Student: The target is a bacterial DUF4440 domain-containing protein: MSIDDEILACESALVNAQLTSDVAVLDRLLDDQLVFTAIDGTLASKADDLSLHRSGRLRITKMDPLDRQLLHLGGTSVVSVRMDAEAVMDGAPVTATLRYTRVWHKRSDGWRLVAGHMSTVP

The starting design is a minibinder of 91 residues: MSARARRSRHHPSPQFLKALIILGGIYVTSDEQRLRLVRRVRRYLRRNPPRDPELLRIVRRALRRIAAGEPLSAVFQDLHRALEEYVRRAA

Predicted complex (target, then binder):
Amino acid sequence: MSIDDEILACESALVNAQLTSDVAVLDRLLDDQLVFTAIDGTLASKADDLSLHRSGRLRITKMDPLDRQLLHLGGTSVVSVRMDAEAVMDGAPVTATLRYTRVWHKRSDGWRLVAGHMSTVP
Amino acid sequence: MSARARRSRHHPSPQFLKALIILGGIYVTSDEQRLRLVRRVRRYLRRNPPRDPELLRIVRRALRRIAAGEPLSAVFQDLHRALEEYVRRAA
């Protein structure tokens, strides 16, 4: 199994967990020390992200990947991916084109997301 | 001719402005984070003003409410409704 295949599987599992608010899968994929930067520059932790899904405040209804680029650096892989996204946040529908940069790091029991950055595409 | 220089700073859509505020606010919990979000969106609007003053007024009202400490869920829902009405009237 290639590193490309492993990372694409991680990306797919992440998106599916986001679409279904599967906190157990998110808990497994997100590193405990995750550093995530939201579009306003706010830093968010793994706990912050799990809380959004656990509470039901965020419901993602579409997350379609486009224009994905991968960079493999041994035990670390960087993904840049465009996402056409739809969600409901606290009862307010929102649609956006987003670009994520994600950093996956291989640990003894699999890949973990250790960093991410989300920006809007105007 | 550089596509980057010409196209990147046109007039923001209602949908983009809604996304900028709502997605920018999903992790906001403190007054400092609220003011940071408001300042960032205001800076964006100064550099990329919408063509229609009505759209600008709708967005500025949402930002004032966020800065004033109103619950984000109420502001987001009201912003969504105001922008839906705006789009419907502009059609």

How does it sit on the target?

Tutor: All structures and binding effects here are computed, not measured. The binder's second helix lays Phe16 against target Thr120 and Pro122, while binder Ile22, Leu23 and Ile26 cover a nonpolar patch formed by target Leu52, Met89 and Val94. In the following loop, binder Tyr27 rests against target Phe36, Ala38, Ala44, Asp48 and Leu52 and hydrogen bonds to Asp49. Arg40, in the binder's third helix, bonds to the backbone of target Ile39, and the fifth helix lines the target from Met89 to Pro93.

Student: Call the best design so far the reference. What does the binder replacement Gly24Lys do?

Tutor: It is predicted to be harmful. Gly24, in the second helix, only grazes target Ile39 and Asp40. Lysine lies against both and bonds to the Ile39 backbone, while binder Arg40 shifts its bond from that backbone to Asp40's. The two positive side chains may be competing for one loop.

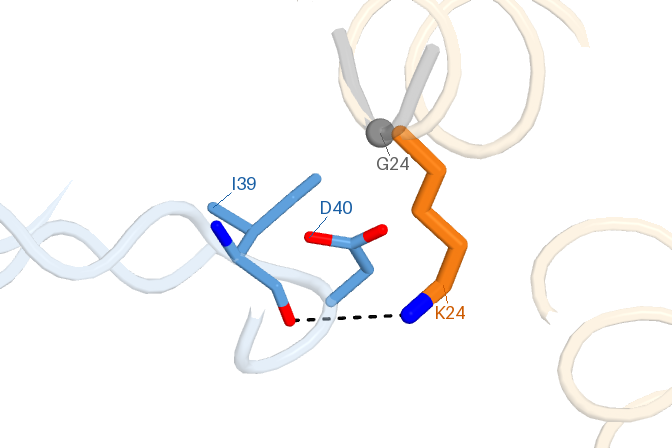
Gly24Lys beside target Ile39 and Asp40, with the old side chain gray, the new one orange and target residues blue. Only one of the repeated predictions is pictured each time, with dashes for its possible hydrogen bonds; only those that persist from model to model count as bonds in the text.

Student: What about Tyr27Phe with Val28Phe?

Tutor: This variant is predicted to bind worse. Phe27 keeps the tyrosine's packing but lacks the hydroxyl that bonds to target Asp49. Its loop neighbor at 28 makes only glancing contact either way. The lost bond is a plausible cause, though the pair hides each replacement's share.

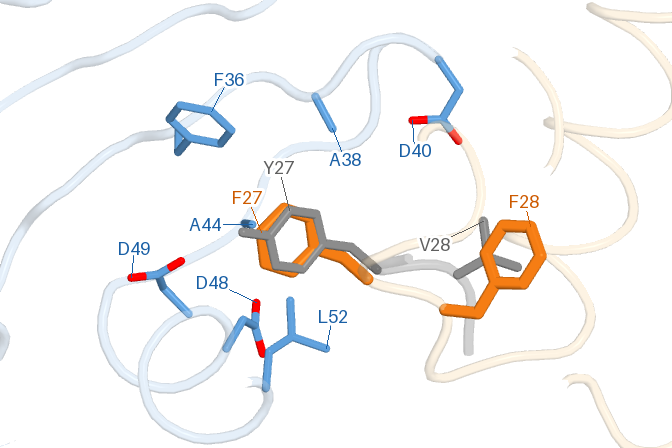
Tyr27Phe and Val28Phe with target residues including Phe36, Asp40 and Asp49.

Student: And Leu37Asp with Phe76Tyr?

Tutor: Predicted binding is far worse, and no reliable bound arrangement emerges. In the reference, third-helix Leu37 skims target Asp40, and fifth-helix Phe76 leans on target Met89. Aspartate might repel Asp40, or the added hydroxyl might suit a nonpolar spot poorly.

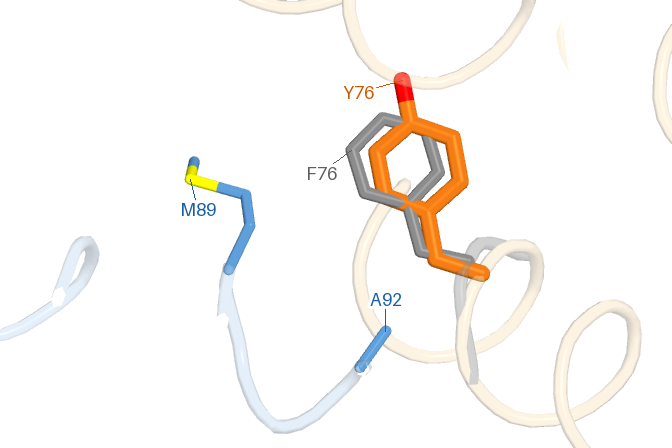
Phe76Tyr laid onto the earlier design's pose, near target Met89 and Ala92.

Student: How does Leu23Tyr with Tyr27Ala fare?

Tutor: The pair is predicted to be very harmful, leaving the binder's placement uncertain. Alanine removes the ring and its bond to target Asp49, while tyrosine adds bulk where Leu23 meets target Val94. Either could undo the fit.

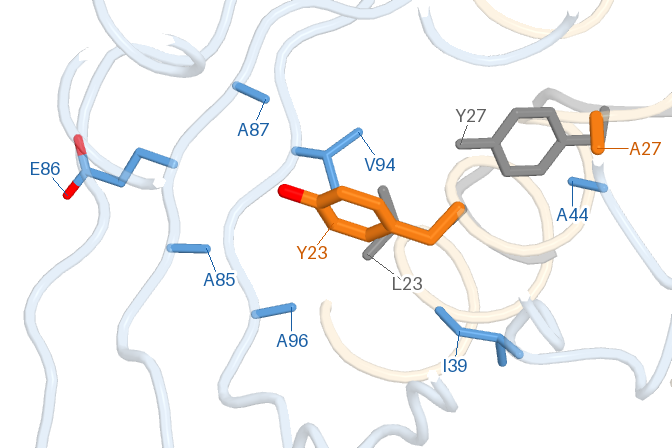
Leu23Tyr and Tyr27Ala with target residues including Ile39, Ala44 and Val94.

Student: What does Leu20Val do?

Tutor: It is predicted to be harmless, without improving on the reference. Leu20, in the second helix, only brushes target Ile39, and valine brushes Ile39 and Thr120. There seems to be little packing to lose.

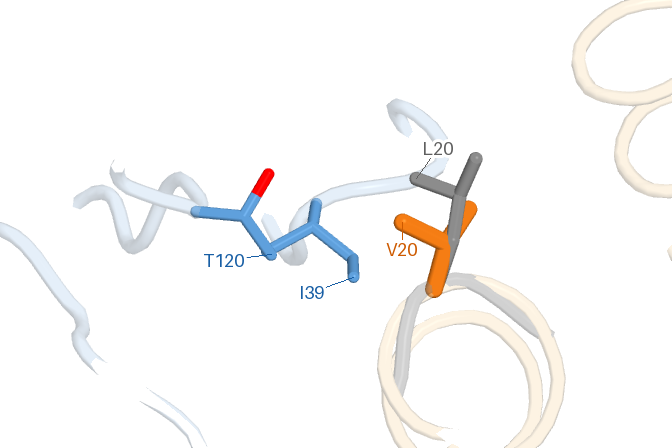
Leu20Val near target Ile39 and Thr120.

Student: And Phe16Glu?

Tutor: Predicted binding is about the same. The ring's packing against target Thr120 and Pro122 gives way to a faint contact with Pro122, suggesting that this ring is dispensable.

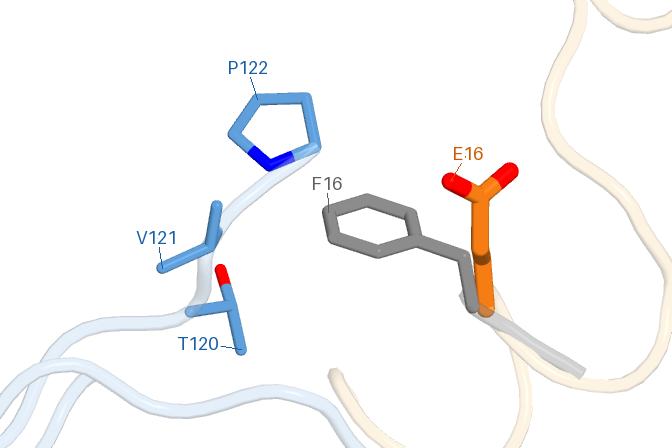
Phe16Glu beside target Thr120, Val121 and Pro122.

Student: What happens with Ile22Leu and Phe76Met?

Tutor: That variant is predicted to bind far worse. Binder position 22 trades target Met89 and Val94 for Ala92, and position 76 trades Met89 for Asp90. Both stay hydrophobic, so the trouble may be shape, with both letting go of Met89 at once.

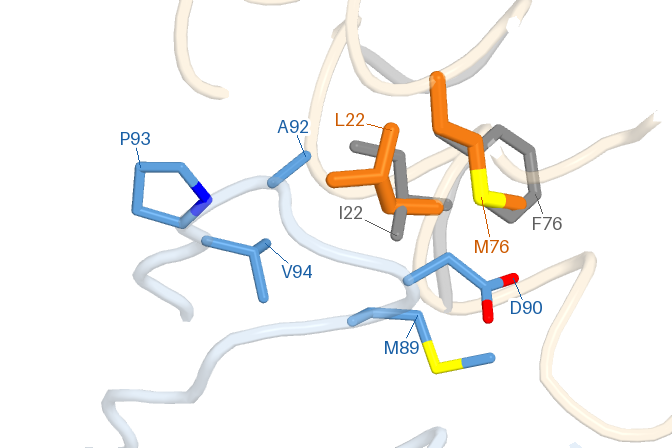
Ile22Leu and Phe76Met with target Met89, Asp90, Ala92, Pro93 and Val94.

Student: What about Phe16Tyr?

Tutor: It is predicted to be helpful, and this variant becomes the reference. Tyrosine keeps a ring against target Pro122 and adds a hydrogen bond to Thr120. The gain probably comes from giving the threonine a polar partner while retaining nonpolar packing.

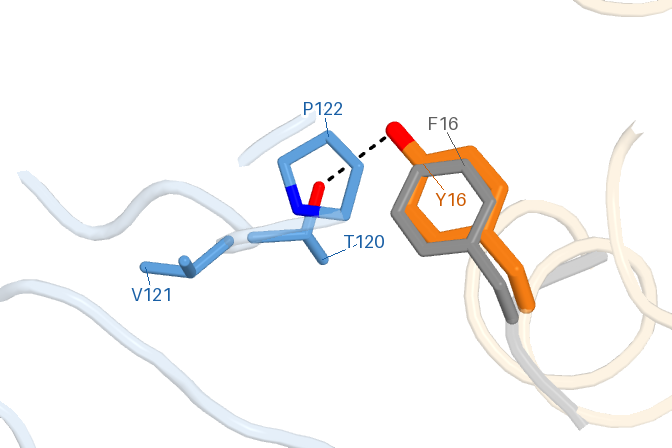
Phe16Tyr beside target Thr120, Val121 and Pro122.

Student: And Leu20Glu with Ile26Met?

Tutor: The variant is predicted to bind better, so both join Tyr16 in the reference. Glu20 turns a glancing contact into packing and a hydrogen bond with target Thr120. Flexible Met26 keeps target Met89 and exchanges Leu52 for Met118. Either could supply the gain, which comes even though binder Ile22 loses target Val94 and binder Phe76 loses Met89.

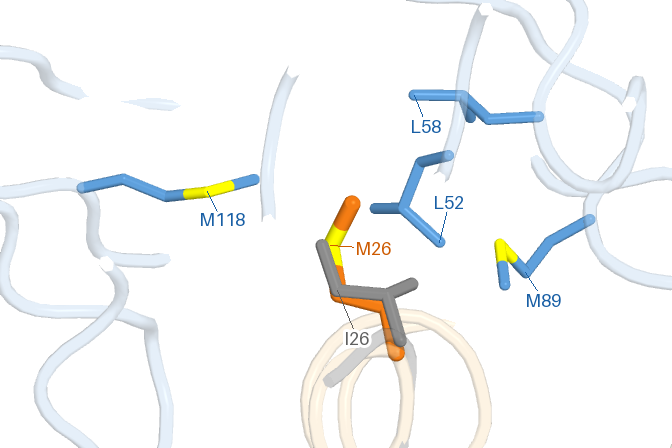
Ile26Met among target Leu52, Leu58, Met89 and Met118.

Student: How about His10Phe with Gln15Glu?

Tutor: Together they are predicted to be harmless. Loop position 10 has no lasting target contact either way, and second-helix position 15 loosens its contact with target Thr95, apparently at little cost.

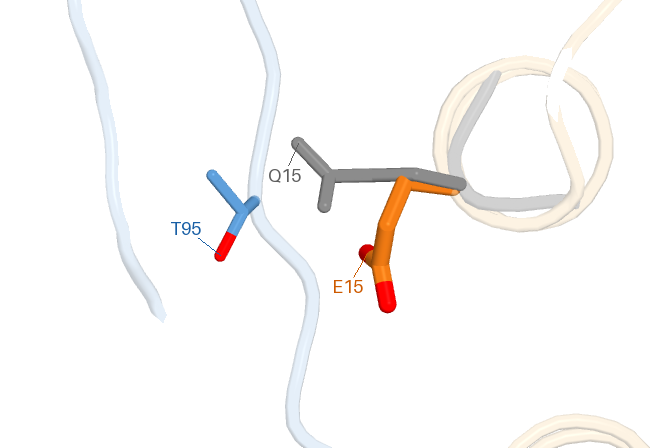
Gln15Glu beside target Thr95.

Student: What do Ile22Met and Val38Ala do?

Tutor: They leave predicted binding much as it is. Met22 keeps target Met89 and adds Ala92 and Val94, while third-helix position 38 stays off the interface. Binder Phe76 regains Met89, but binder Leu23 loses target Ile39. Extra contacts need not mean a better design, and the reference stands.

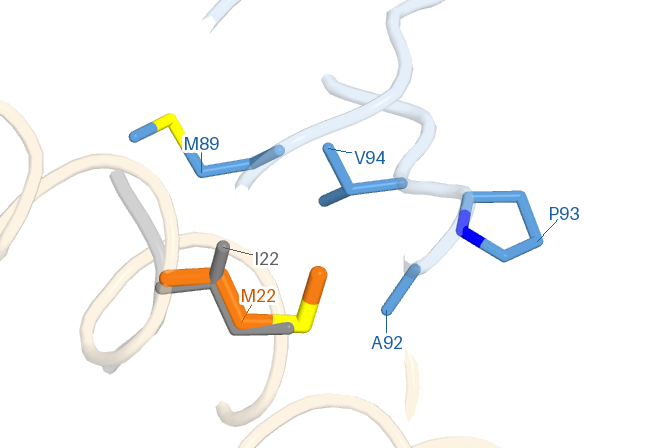
Ile22Met with target Met89, Ala92, Pro93 and Val94.

Student: And Arg34Gln?

Tutor: It is predicted to be neutral. Neither residue engages the target steadily from the third helix. Again binder Phe76 regains target Met89 as binder Leu23 loses Ile39.

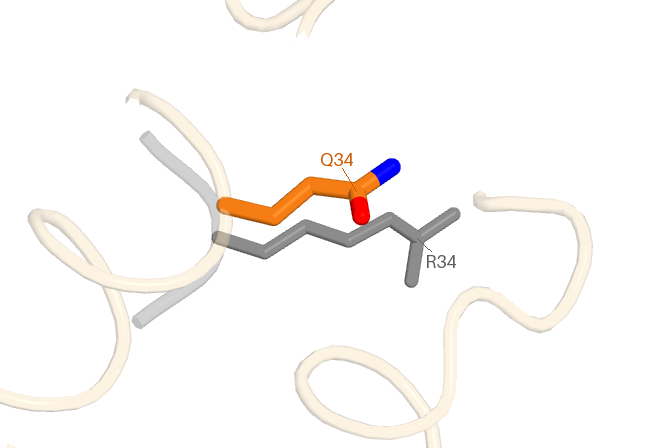
Arg34Gln, with no target residue close enough to draw.

Student: What about Asp31Pro?

Tutor: This replacement is predicted to be harmless. Neither residue holds a target contact. Proline often disrupts helices, but may be tolerated this early in the third.

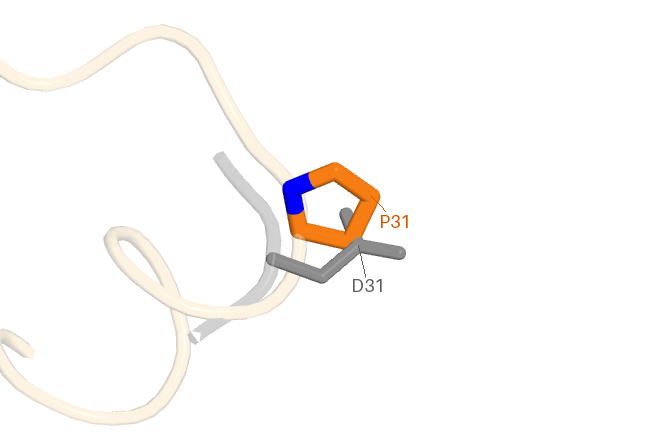
Asp31Pro, with no target residue nearby.

Student: What does Gln15Glu do alone?

Tutor: Predicted binding hardly changes. The contact with target Thr95 fades as before, supporting the idea that it contributes little.

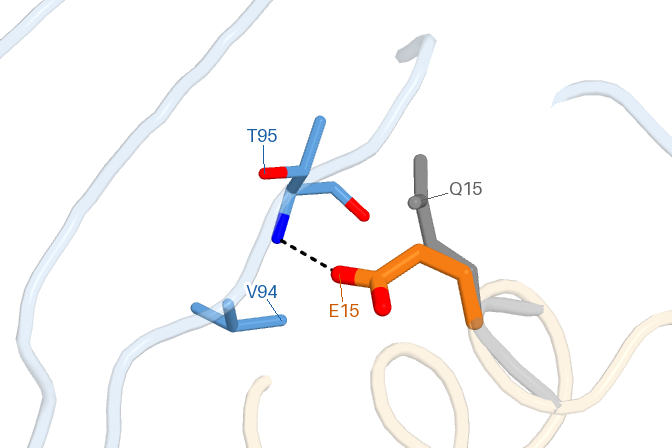
Gln15Glu near target Val94 and Thr95.

Student: And His10Phe with Ala74Asp?

Tutor: This variant is predicted to bind about as well as the reference. Here Phe10 reaches target Pro122, without evident benefit, while fifth-helix position 74 makes no stable target contact either way.

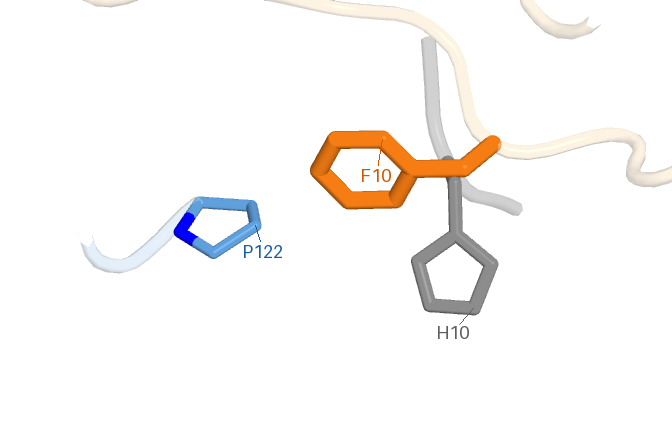
His10Phe beside target Pro122.

Student: How does Leu35Arg fare?

Tutor: It is predicted to be harmless. Neither side chain settles against the target, so this third-helix charge probably finds no partner there.

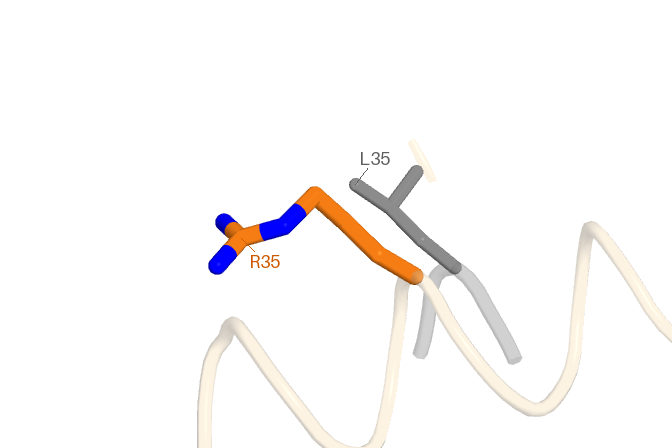
Leu35Arg, with no target residue in drawing range.

Student: What about Ile22Ser with Tyr27Ala?

Tutor: They are predicted to be severely harmful, and the binder cannot be placed reliably. Small, polar serine replaces the side chain against target Met89, and alanine gives up the tyrosine's broad packing and Asp49 bond. Both variants containing Tyr27Ala fare very badly, which casts suspicion on it, though neither isolates it.

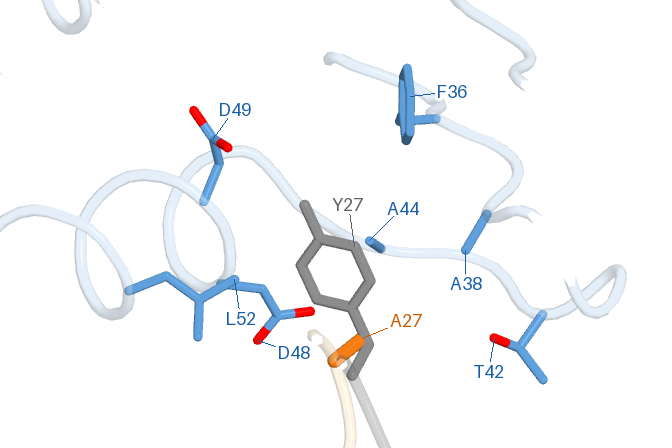
Tyr27Ala with target residues including Phe36, Asp49 and Leu52.

Student: And Lys18Gln?

Tutor: The predicted effect is neutral. Glutamine keeps this second-helix position's hydrogen bond to the backbone of target Pro93, so the positive charge seems unnecessary. Binder His80 also gains a bond to that backbone, without clear benefit.

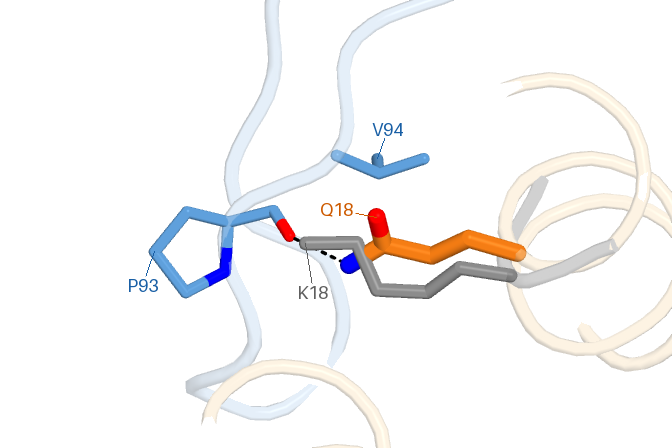
Lys18Gln beside target Pro93 and Val94.

Student: What does Ser8Arg do?

Tutor: It is predicted to be harmless. This loop position has no persistent target contact with either side chain.

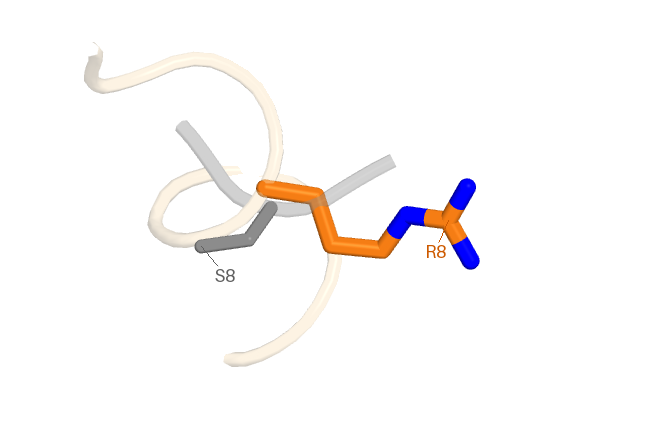
Ser8Arg, with no target residue near enough to show.

Student: Which design is best overall?

Tutor: The one carrying Phe16Tyr, Leu20Glu and Ile26Met: MSARARRSRHHPSPQYLKAEIILGGMYVTSDEQRLRLVRRVRRYLRRNPPRDPELLRIVRRALRRIAAGEPLSAVFQDLHRALEEYVRRAA

It is predicted to bind better than the start, with a confidently modelled interface. Tyr16 still rests on target Pro122, but the hydrogen bond to Thr120 now comes from Glu20.

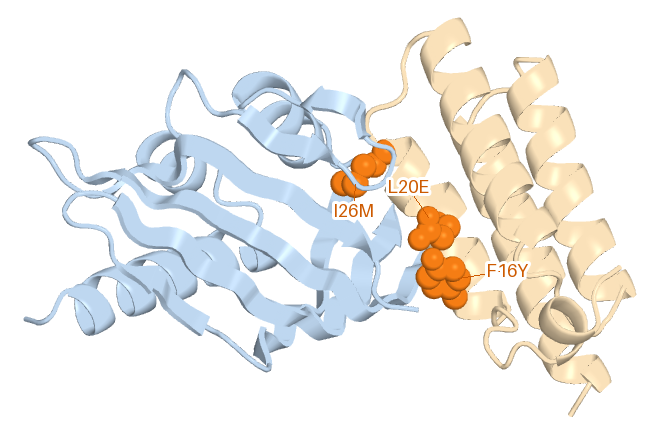
The final complex, with the target pale blue, the binder pale orange and side chains differing from the start as orange spheres.

Student: So what does this target want from a binder?

Tutor: The predictions favor tyrosine at binder position 27, packing near target Phe36 and bonding to Asp49, and hydrophobic side chains at 22, 23 and 26 covering target Ile39, Met89, Val94 and Met118. They favor tyrosine at 16 by target Pro122, and binder Glu20, bonding to target Thr120, together with binder Met26. Binder positions 18, 40 and 77 supply hydrogen bonds to the target's backbone.

They disfavor lysine at 24 and, judging only from paired replacements, trimming Tyr27, pulling both 22 and 76 off target Met89, or combining binder Asp37 with Tyr76. The replacements tried away from the interface offer no predicted gain.